Q: Which surface of the target does this nanobody cover? The target is a response regulator receiver domain-containing protein from Algoriphagus: MNFKEKIILHVDDDPDDRDLLREVMQKVAPNVKLTFAINGLQALETLNLAKETQSLPCLIVLDLNMPYLNGAQTFERIKADTSLSKIPIVVLSSGENPSDKSMFSQAGVDYFAKPIEFSALKAIGSHLANLCC
The starting binder is: QVQLVESGGGLVQAGGSLRLSCAASGSISSIYTMGWYRQAPGKQRELVATIIWDGLIFYADSVKGRFTISRDNAKNTVYLQMNSLKPEDTAVYYCRHVQFYEYTMEEYWGQGTQVTVSS

The two are predicted to dock like this:
Amino acid sequence: MNFKEKIILHVDDDPDDRDLLREVMQKVAPNVKLTFAINGLQALETLNLAKETQSLPCLIVLDLNMPYLNGAQTFERIKADTSLSKIPIVVLSSGENPSDKSMFSQAGVDYFAKPIEFSALKAIGSHLANLCC
Amino acid sequence: QVQLVESGGGLVQAGGSLRLSCAASGSISSIYTMGWYRQAPGKQRELVATIIWDGLIFYADSVKGRFTISRDNAKNTVYLQMNSLKPEDTAVYYCRHVQFYEYTMEEYWGQGTQVTVSS
């Protein structure tokens, strides 16, 4: 059996949010590995290394409100690189900016507000696992 | 502000082993990536192996199963154990250190160490 390890790249500067998604994913999809970046610069570093080693993540979960490079800038740089642009991206944002939601909806990108309730985050986590299949 | 000291290169017969080390000193961030690239004459530099801040490791396909990267966090040192060396592994091996702050990223390269694998 020849498996390629399933990795989700979670880009979020908030360690509590990163810990919470990790906890959820361990419950709903323990076979999926999470790696993190706290901003777009770290995300692009990880993606470039993955590209060079043919080990791209199956999914990117992207927070918009981060220090330099922010989520929207990171999204545009990922989409501009043809080697990376096919990786599914899901936005998981703490804010509900209608302009951002409309922009990502028009791009065909799933956009979720970070939920308060753990059960809602588990539902999102199951969706993320399905995209990484 | 970061200095990289590479060691462990040399001449070895095919099938042999070498261990490279790269020690980072100076103002080291708590979040960094360290690894190895190589450049053979007339070729572009290529990634060999890198370990990132959360411990995820990336290997080039050409070295998987033969090379092992490891890190000593207390010494800010990364090691590359190179086994079953082939003539095509002949190159200058460069240590790369990338560290991250809240708003900036800094990239540092070592001077390179020659690895020569004779047939």

A: It covers the target's helix from L41 to T53, the neighbouring strand from K33 to A37, and nearby loops. Numbering is sequential along each chain, with no antibody scheme. Every structure and binding verdict here comes from computation rather than experiment.

Q: The first trial is R96N. The binder's R96, in CDR3, forms a salt bridge with the target's E45. Is this a predicted upgrade or downgrade?

A: A large downgrade, leaving no reliable pose. Asparagine is short and neutral, so the lost charge pairing is the likely cause. The starting binder remains the best design so far, which changes only when a trial beats it.

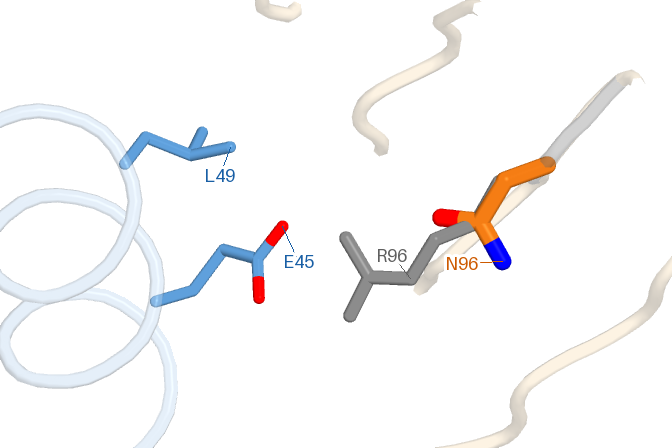
R96N beside target E45 and L49, with the old side chain gray, the new one orange and target residues blue. In every panel, a dashed line is a polar contact in that particular model; the text follows the consensus of the predictions, so the two can differ.

Q: The binder's Y59, in CDR2, grazes target T53, and its V98, in CDR3, grazes E45. Any predicted binding penalty from Y59K with V98E?

A: Yes, a heavy one, and the pose becomes uncertain. The new glutamate may repel E45, but either replacement could be responsible.

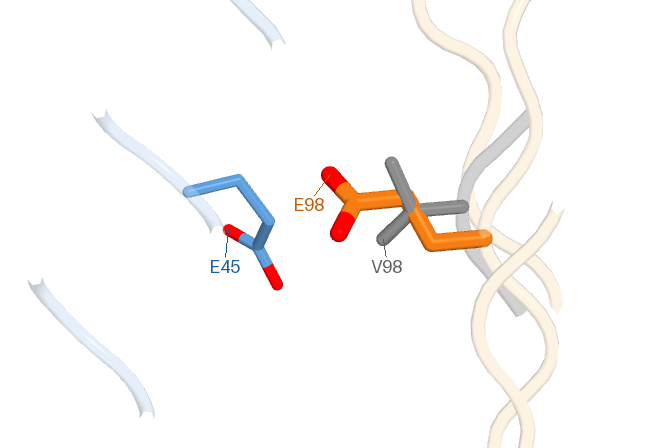
V98E near target E45.

Q: The binder's D54, in CDR2, hydrogen-bonds to target T35 and the F36 backbone, and rests against F36. Should D54W make it stick better?

A: No, predicted binding is far worse, without a dependable pose. Tryptophan probably cannot reproduce the small carboxylate's bonds to the strand.

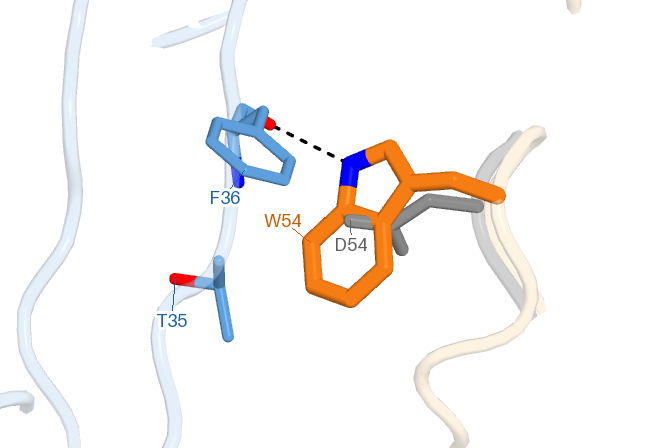
D54W beside target T35 and F36.

Q: In CDR1, I31 lightly touches target I38 and Q42. Does I31R retain, exceed or fall short of the modelled binding?

A: It falls far short, with no convincing placement. Those light contacts explain little, though arginine's length or positive charge may fit poorly here.

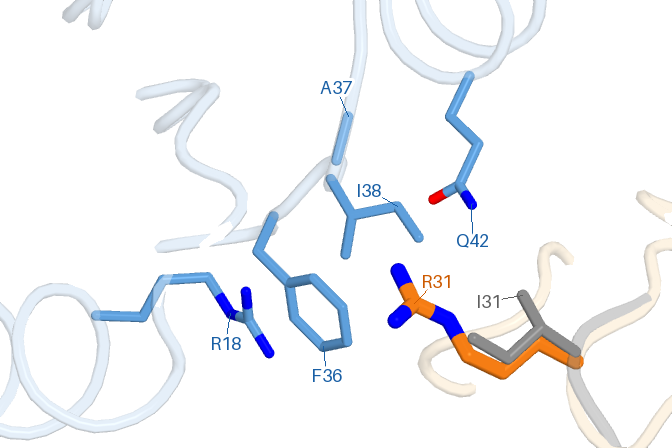
I31R near target F36, I38 and Q42.

Q: CDR2's I52 brushes target T35, T46 and L49, while CDR3's Y103 lies against P67. Does I52L with Y103I weaken or strengthen the predicted grip?

A: It weakens it greatly, and no trustworthy pose emerges. Altered branching at 52 or the missing ring at 103 could each spoil the fit.

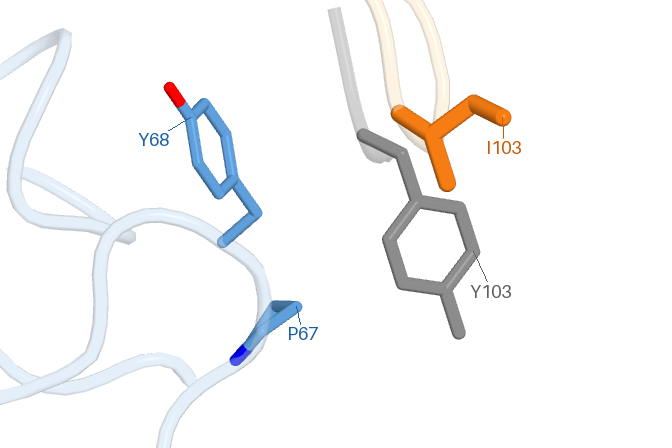
Y103I beside target P67 and Y68.

Q: CDR3's F100 sits against target L41, Q42 and E45. Would F100L be expected to outcompete the best design so far?

A: No, it would plausibly lose badly, and its pose is unresolved. Leucine is hydrophobic too, so this stretch of helix seems to need the broad, flat ring.

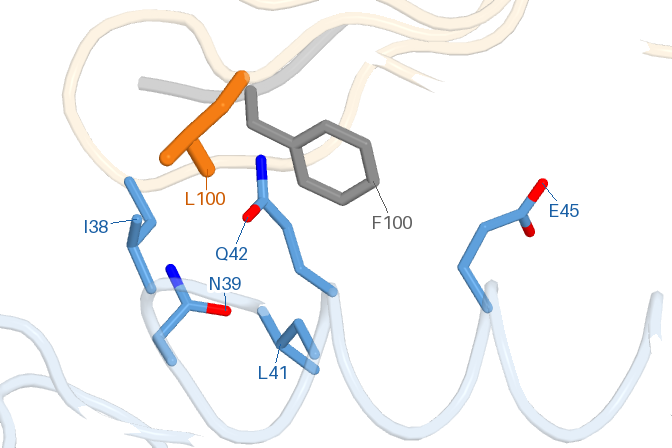
F100L beside target L41, Q42 and E45.

Q: CDR3's Q99 makes no consistent target contact. Is Q99N a predicted upgrade or downgrade?

A: An upgrade, and it is carried forward. N99 makes no consistent contact either, but the backbones of binder Y101 and E102 now hydrogen-bond to target N39, and E102 meets P67. The shorter side chain may help indirectly by reshaping the loop.

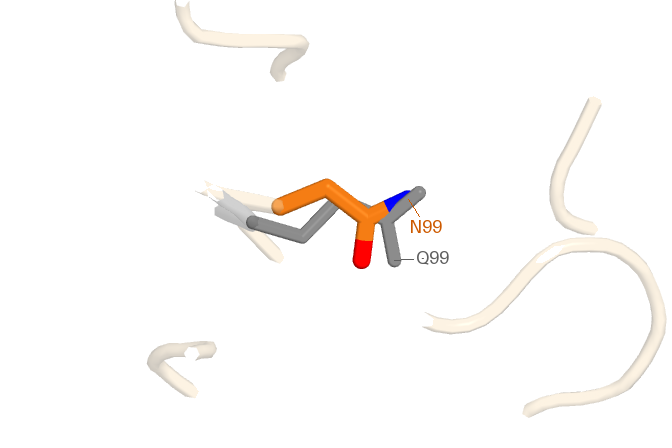
Q99N, with no target residue close enough to draw.

Q: In CDR2, W53 hydrogen-bonds to the target's F36 backbone and contacts F36, A37, Q42 and E45. F58 covers L49, A50 and T53. Any predicted penalty from W53Y with F58Y?

A: Yes, a penalty. Y58 keeps the same partners, but Y53 only touches F36, without the hydrogen bond. The binder's L47 also loses E52 and T53, and its F100 loses L41. Losing tryptophan's reach from strand to helix is a plausible cause, though neither replacement is isolated.

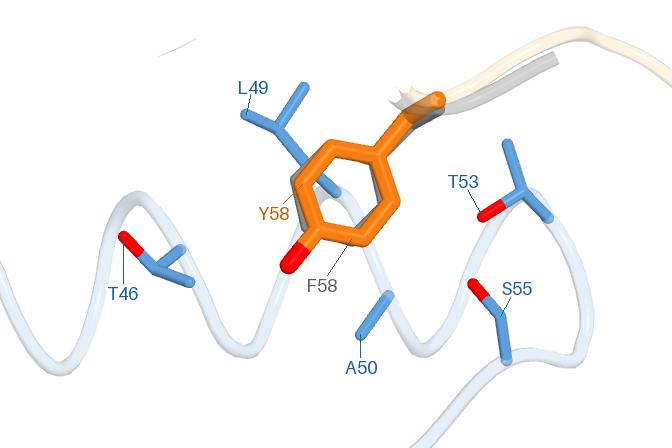
F58Y beside target L49, A50 and T53.

Q: The binder's I31 now rests on target I38, and Y59 still grazes T53. Should I31D with Y59N make it stick better?

A: Yes, predicted binding improves, and both are kept. D31 hydrogen-bonds to target Q42, while N59 still only skims T53. A carboxylate suits glutamine's amide, but the credit cannot be divided between the replacements.

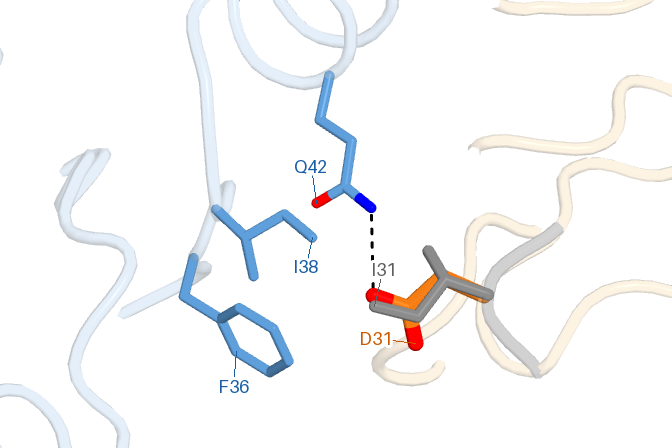
I31D beside target I38 and Q42.

Q: CDR1's T33 just reaches target E45 and L49, and N59 skims T53. Does T33N with the reversion N59Y retain, exceed or fall short of the modelled binding?

A: It falls short, although N33 gains a hydrogen bond to E45 and Y59 still brushes T53. The contacts don't explain the decline, and either replacement could contribute.

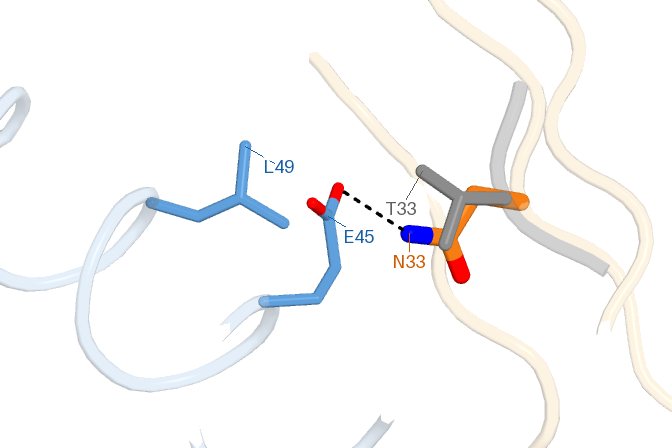
T33N beside target E45 and L49.

Q: From that same light contact with E45 and L49, does T33Y alone weaken or strengthen the predicted grip?

A: It weakens it. Y33 hydrogen-bonds to E45 and presses against E45 and L49, and binder M105 also reaches E45. However, D31 loses its bond to Q42, W53 loses E45, and E102 loses P67. The large ring seems to gain contacts at its neighbours' expense.

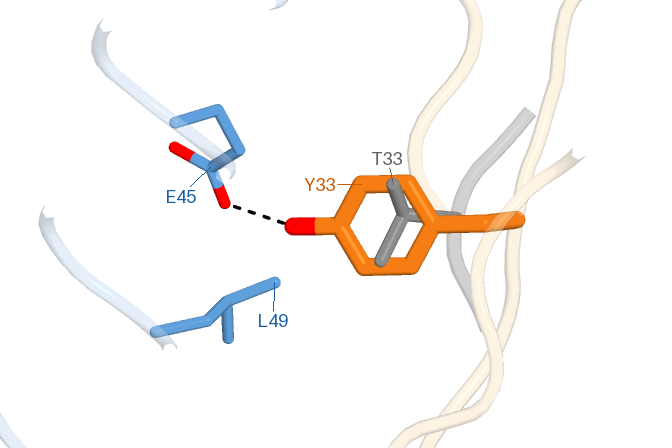
T33Y beside target E45 and L49.

Q: D54 touches and hydrogen-bonds to both target T35 and F36. Would D54E be expected to outcompete the best design so far?

A: Plausibly not; they look evenly matched, and D54 stays. E54 preserves both hydrogen bonds and the packing, suggesting that the carboxylate matters more than its exact reach.

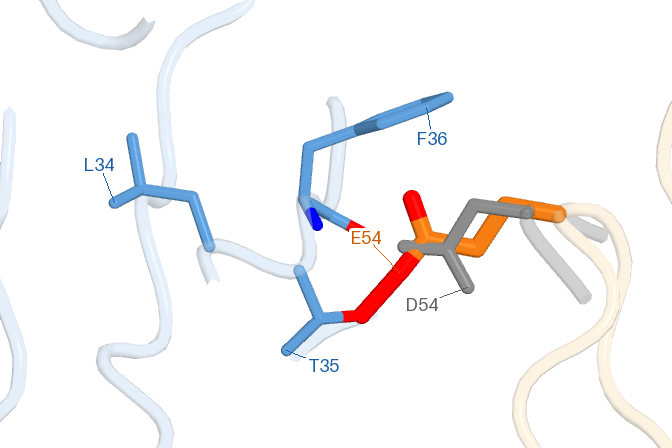
D54E beside target T35 and F36.

Q: Binder T33 borders target E45 and L49, and F100 covers L41, Q42 and E45. Is T33R with F100V a predicted upgrade or downgrade?

A: A large downgrade, with no credible pose. Arginine might in principle pair with E45, but changes at each position have already fared badly alone. Both added bulk at 33 and the lost ring at 100 are suspects.

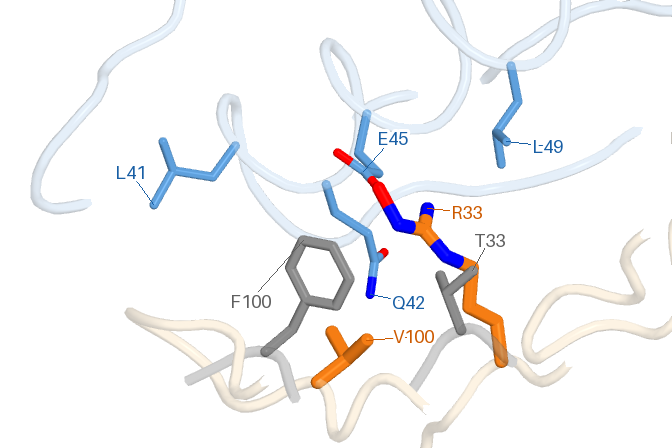
T33R and F100V near target L41, Q42, E45 and L49.

Q: Returning to D54 and its bonds to target T35 and the F36 backbone, any predicted penalty from D54L?

A: Yes, a penalty. L54 still touches both residues but cannot hydrogen-bond through its side chain, and binder W53 loses its packing against F36. Together with the tryptophan and glutamate variants, this suggests that the strand needs a polar partner here.

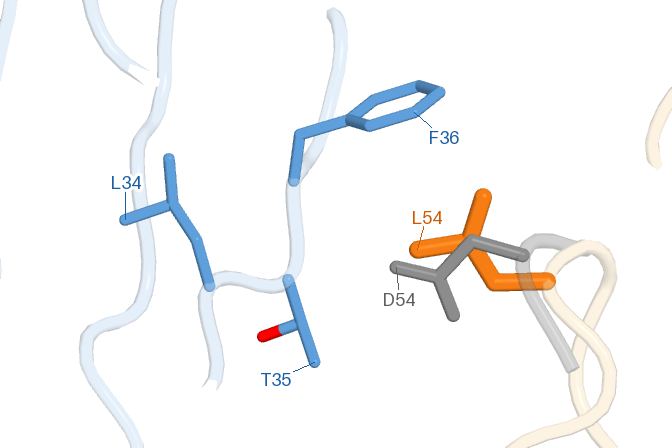
D54L beside target T35 and F36.

Q: T33 lightly touches target E45 and L49, and Y103 now lies against both P67 and Y68. Should T33D with Y103P make the binder stick better?

A: No, predicted binding is worse. D33 brings a negative charge against E45, P103 keeps only Y68, and binder E102 shifts from P67 to Y68. Repulsion and the missing aromatic ring could both contribute.

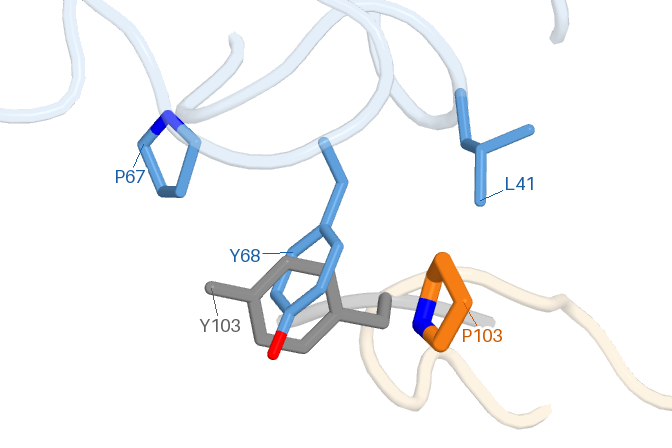
Y103P near target P67 and Y68.

Q: I52 brushes target T35, T46 and L49, while W53 bonds to the F36 backbone and spans A37, Q42 and E45. Does I52F with W53H retain, exceed or fall short of the modelled binding?

A: It falls far short, and the binder has no settled placement. Phenylalanine may crowd the site, or histidine may be too small to stand in for tryptophan.

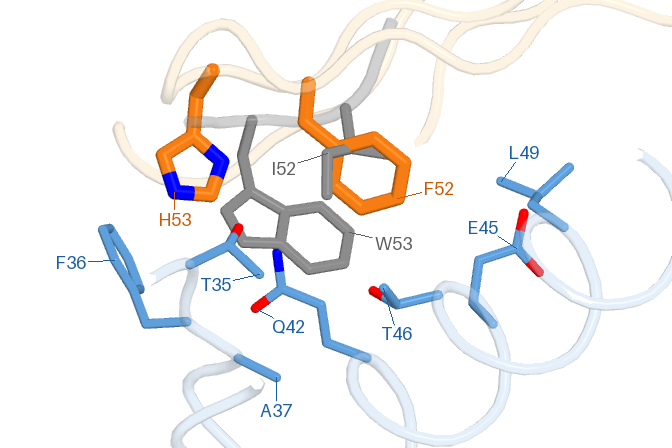
I52F and W53H near target T35, F36, Q42, E45 and L49.

Q: CDR3's Y101 only grazes target N39. Does Y101R weaken or strengthen the predicted grip?

A: It strengthens it, and the replacement is kept. R101 has no lasting target contact, and binder E102 loses P67, so the contacts don't account for the gain.

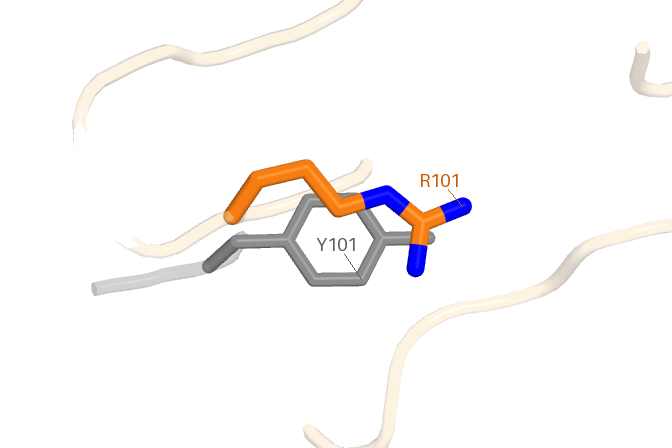
Y101R, with no target residue close enough to draw.

Q: Which design is best overall?

A: The one combining I31D, Y59N, Q99N and Y101R. Its predicted binding is far better than the starting binder's, and its interface is modelled with confidence: QVQLVESGGGLVQAGGSLRLSCAASGSISSDYTMGWYRQAPGKQRELVATIIWDGLIFNADSVKGRFTISRDNAKNTVYLQMNSLKPEDTAVYYCRHVNFREYTMEEYWGQGTQVTVSS

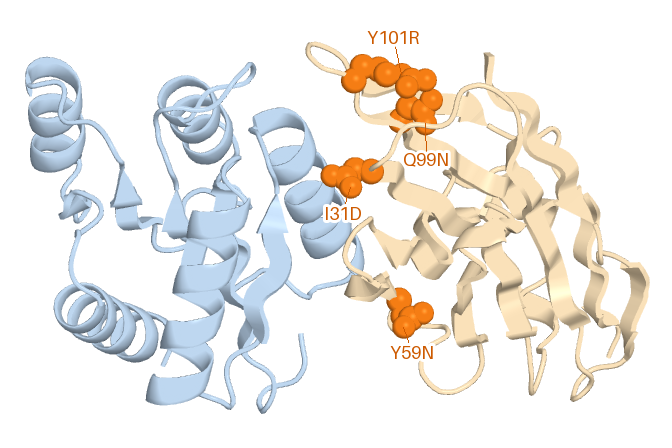
The final complex, with the target pale blue, the binder pale orange and side chains that differ from the start as orange spheres.

Q: What does this target want from a binder?

A: Along the target's helix, the predictions favor arginine at binder position 96 to pair with E45, and phenylalanine at 100 over L41, Q42 and E45. At the strand, they favor a carboxylate at 54, either aspartate or glutamate, for T35 and the F36 backbone. Tryptophan at 53 bridges strand and helix and looks worth keeping, though it is only ever replaced alongside another residue.

In the final model, the binder's L47, T50 and F58 cover the patch around target L49, L56 lies against I7, K33 and T35, and Y103 meets Y68. Binder Y37 hydrogen-bonds to E52, and D31 to Q42. The predictions also favor N99 and R101, which make no consistent contact themselves, and D31 and N59 as a pair.

They disfavor losing the arginine at 96 or the ring at 100, hydrophobic side chains at 54, and arginine at 31. Threonine looks safest at 33, where a bulky ring hurts despite adding contacts, and extra negative charge near the target's E45 is suspect.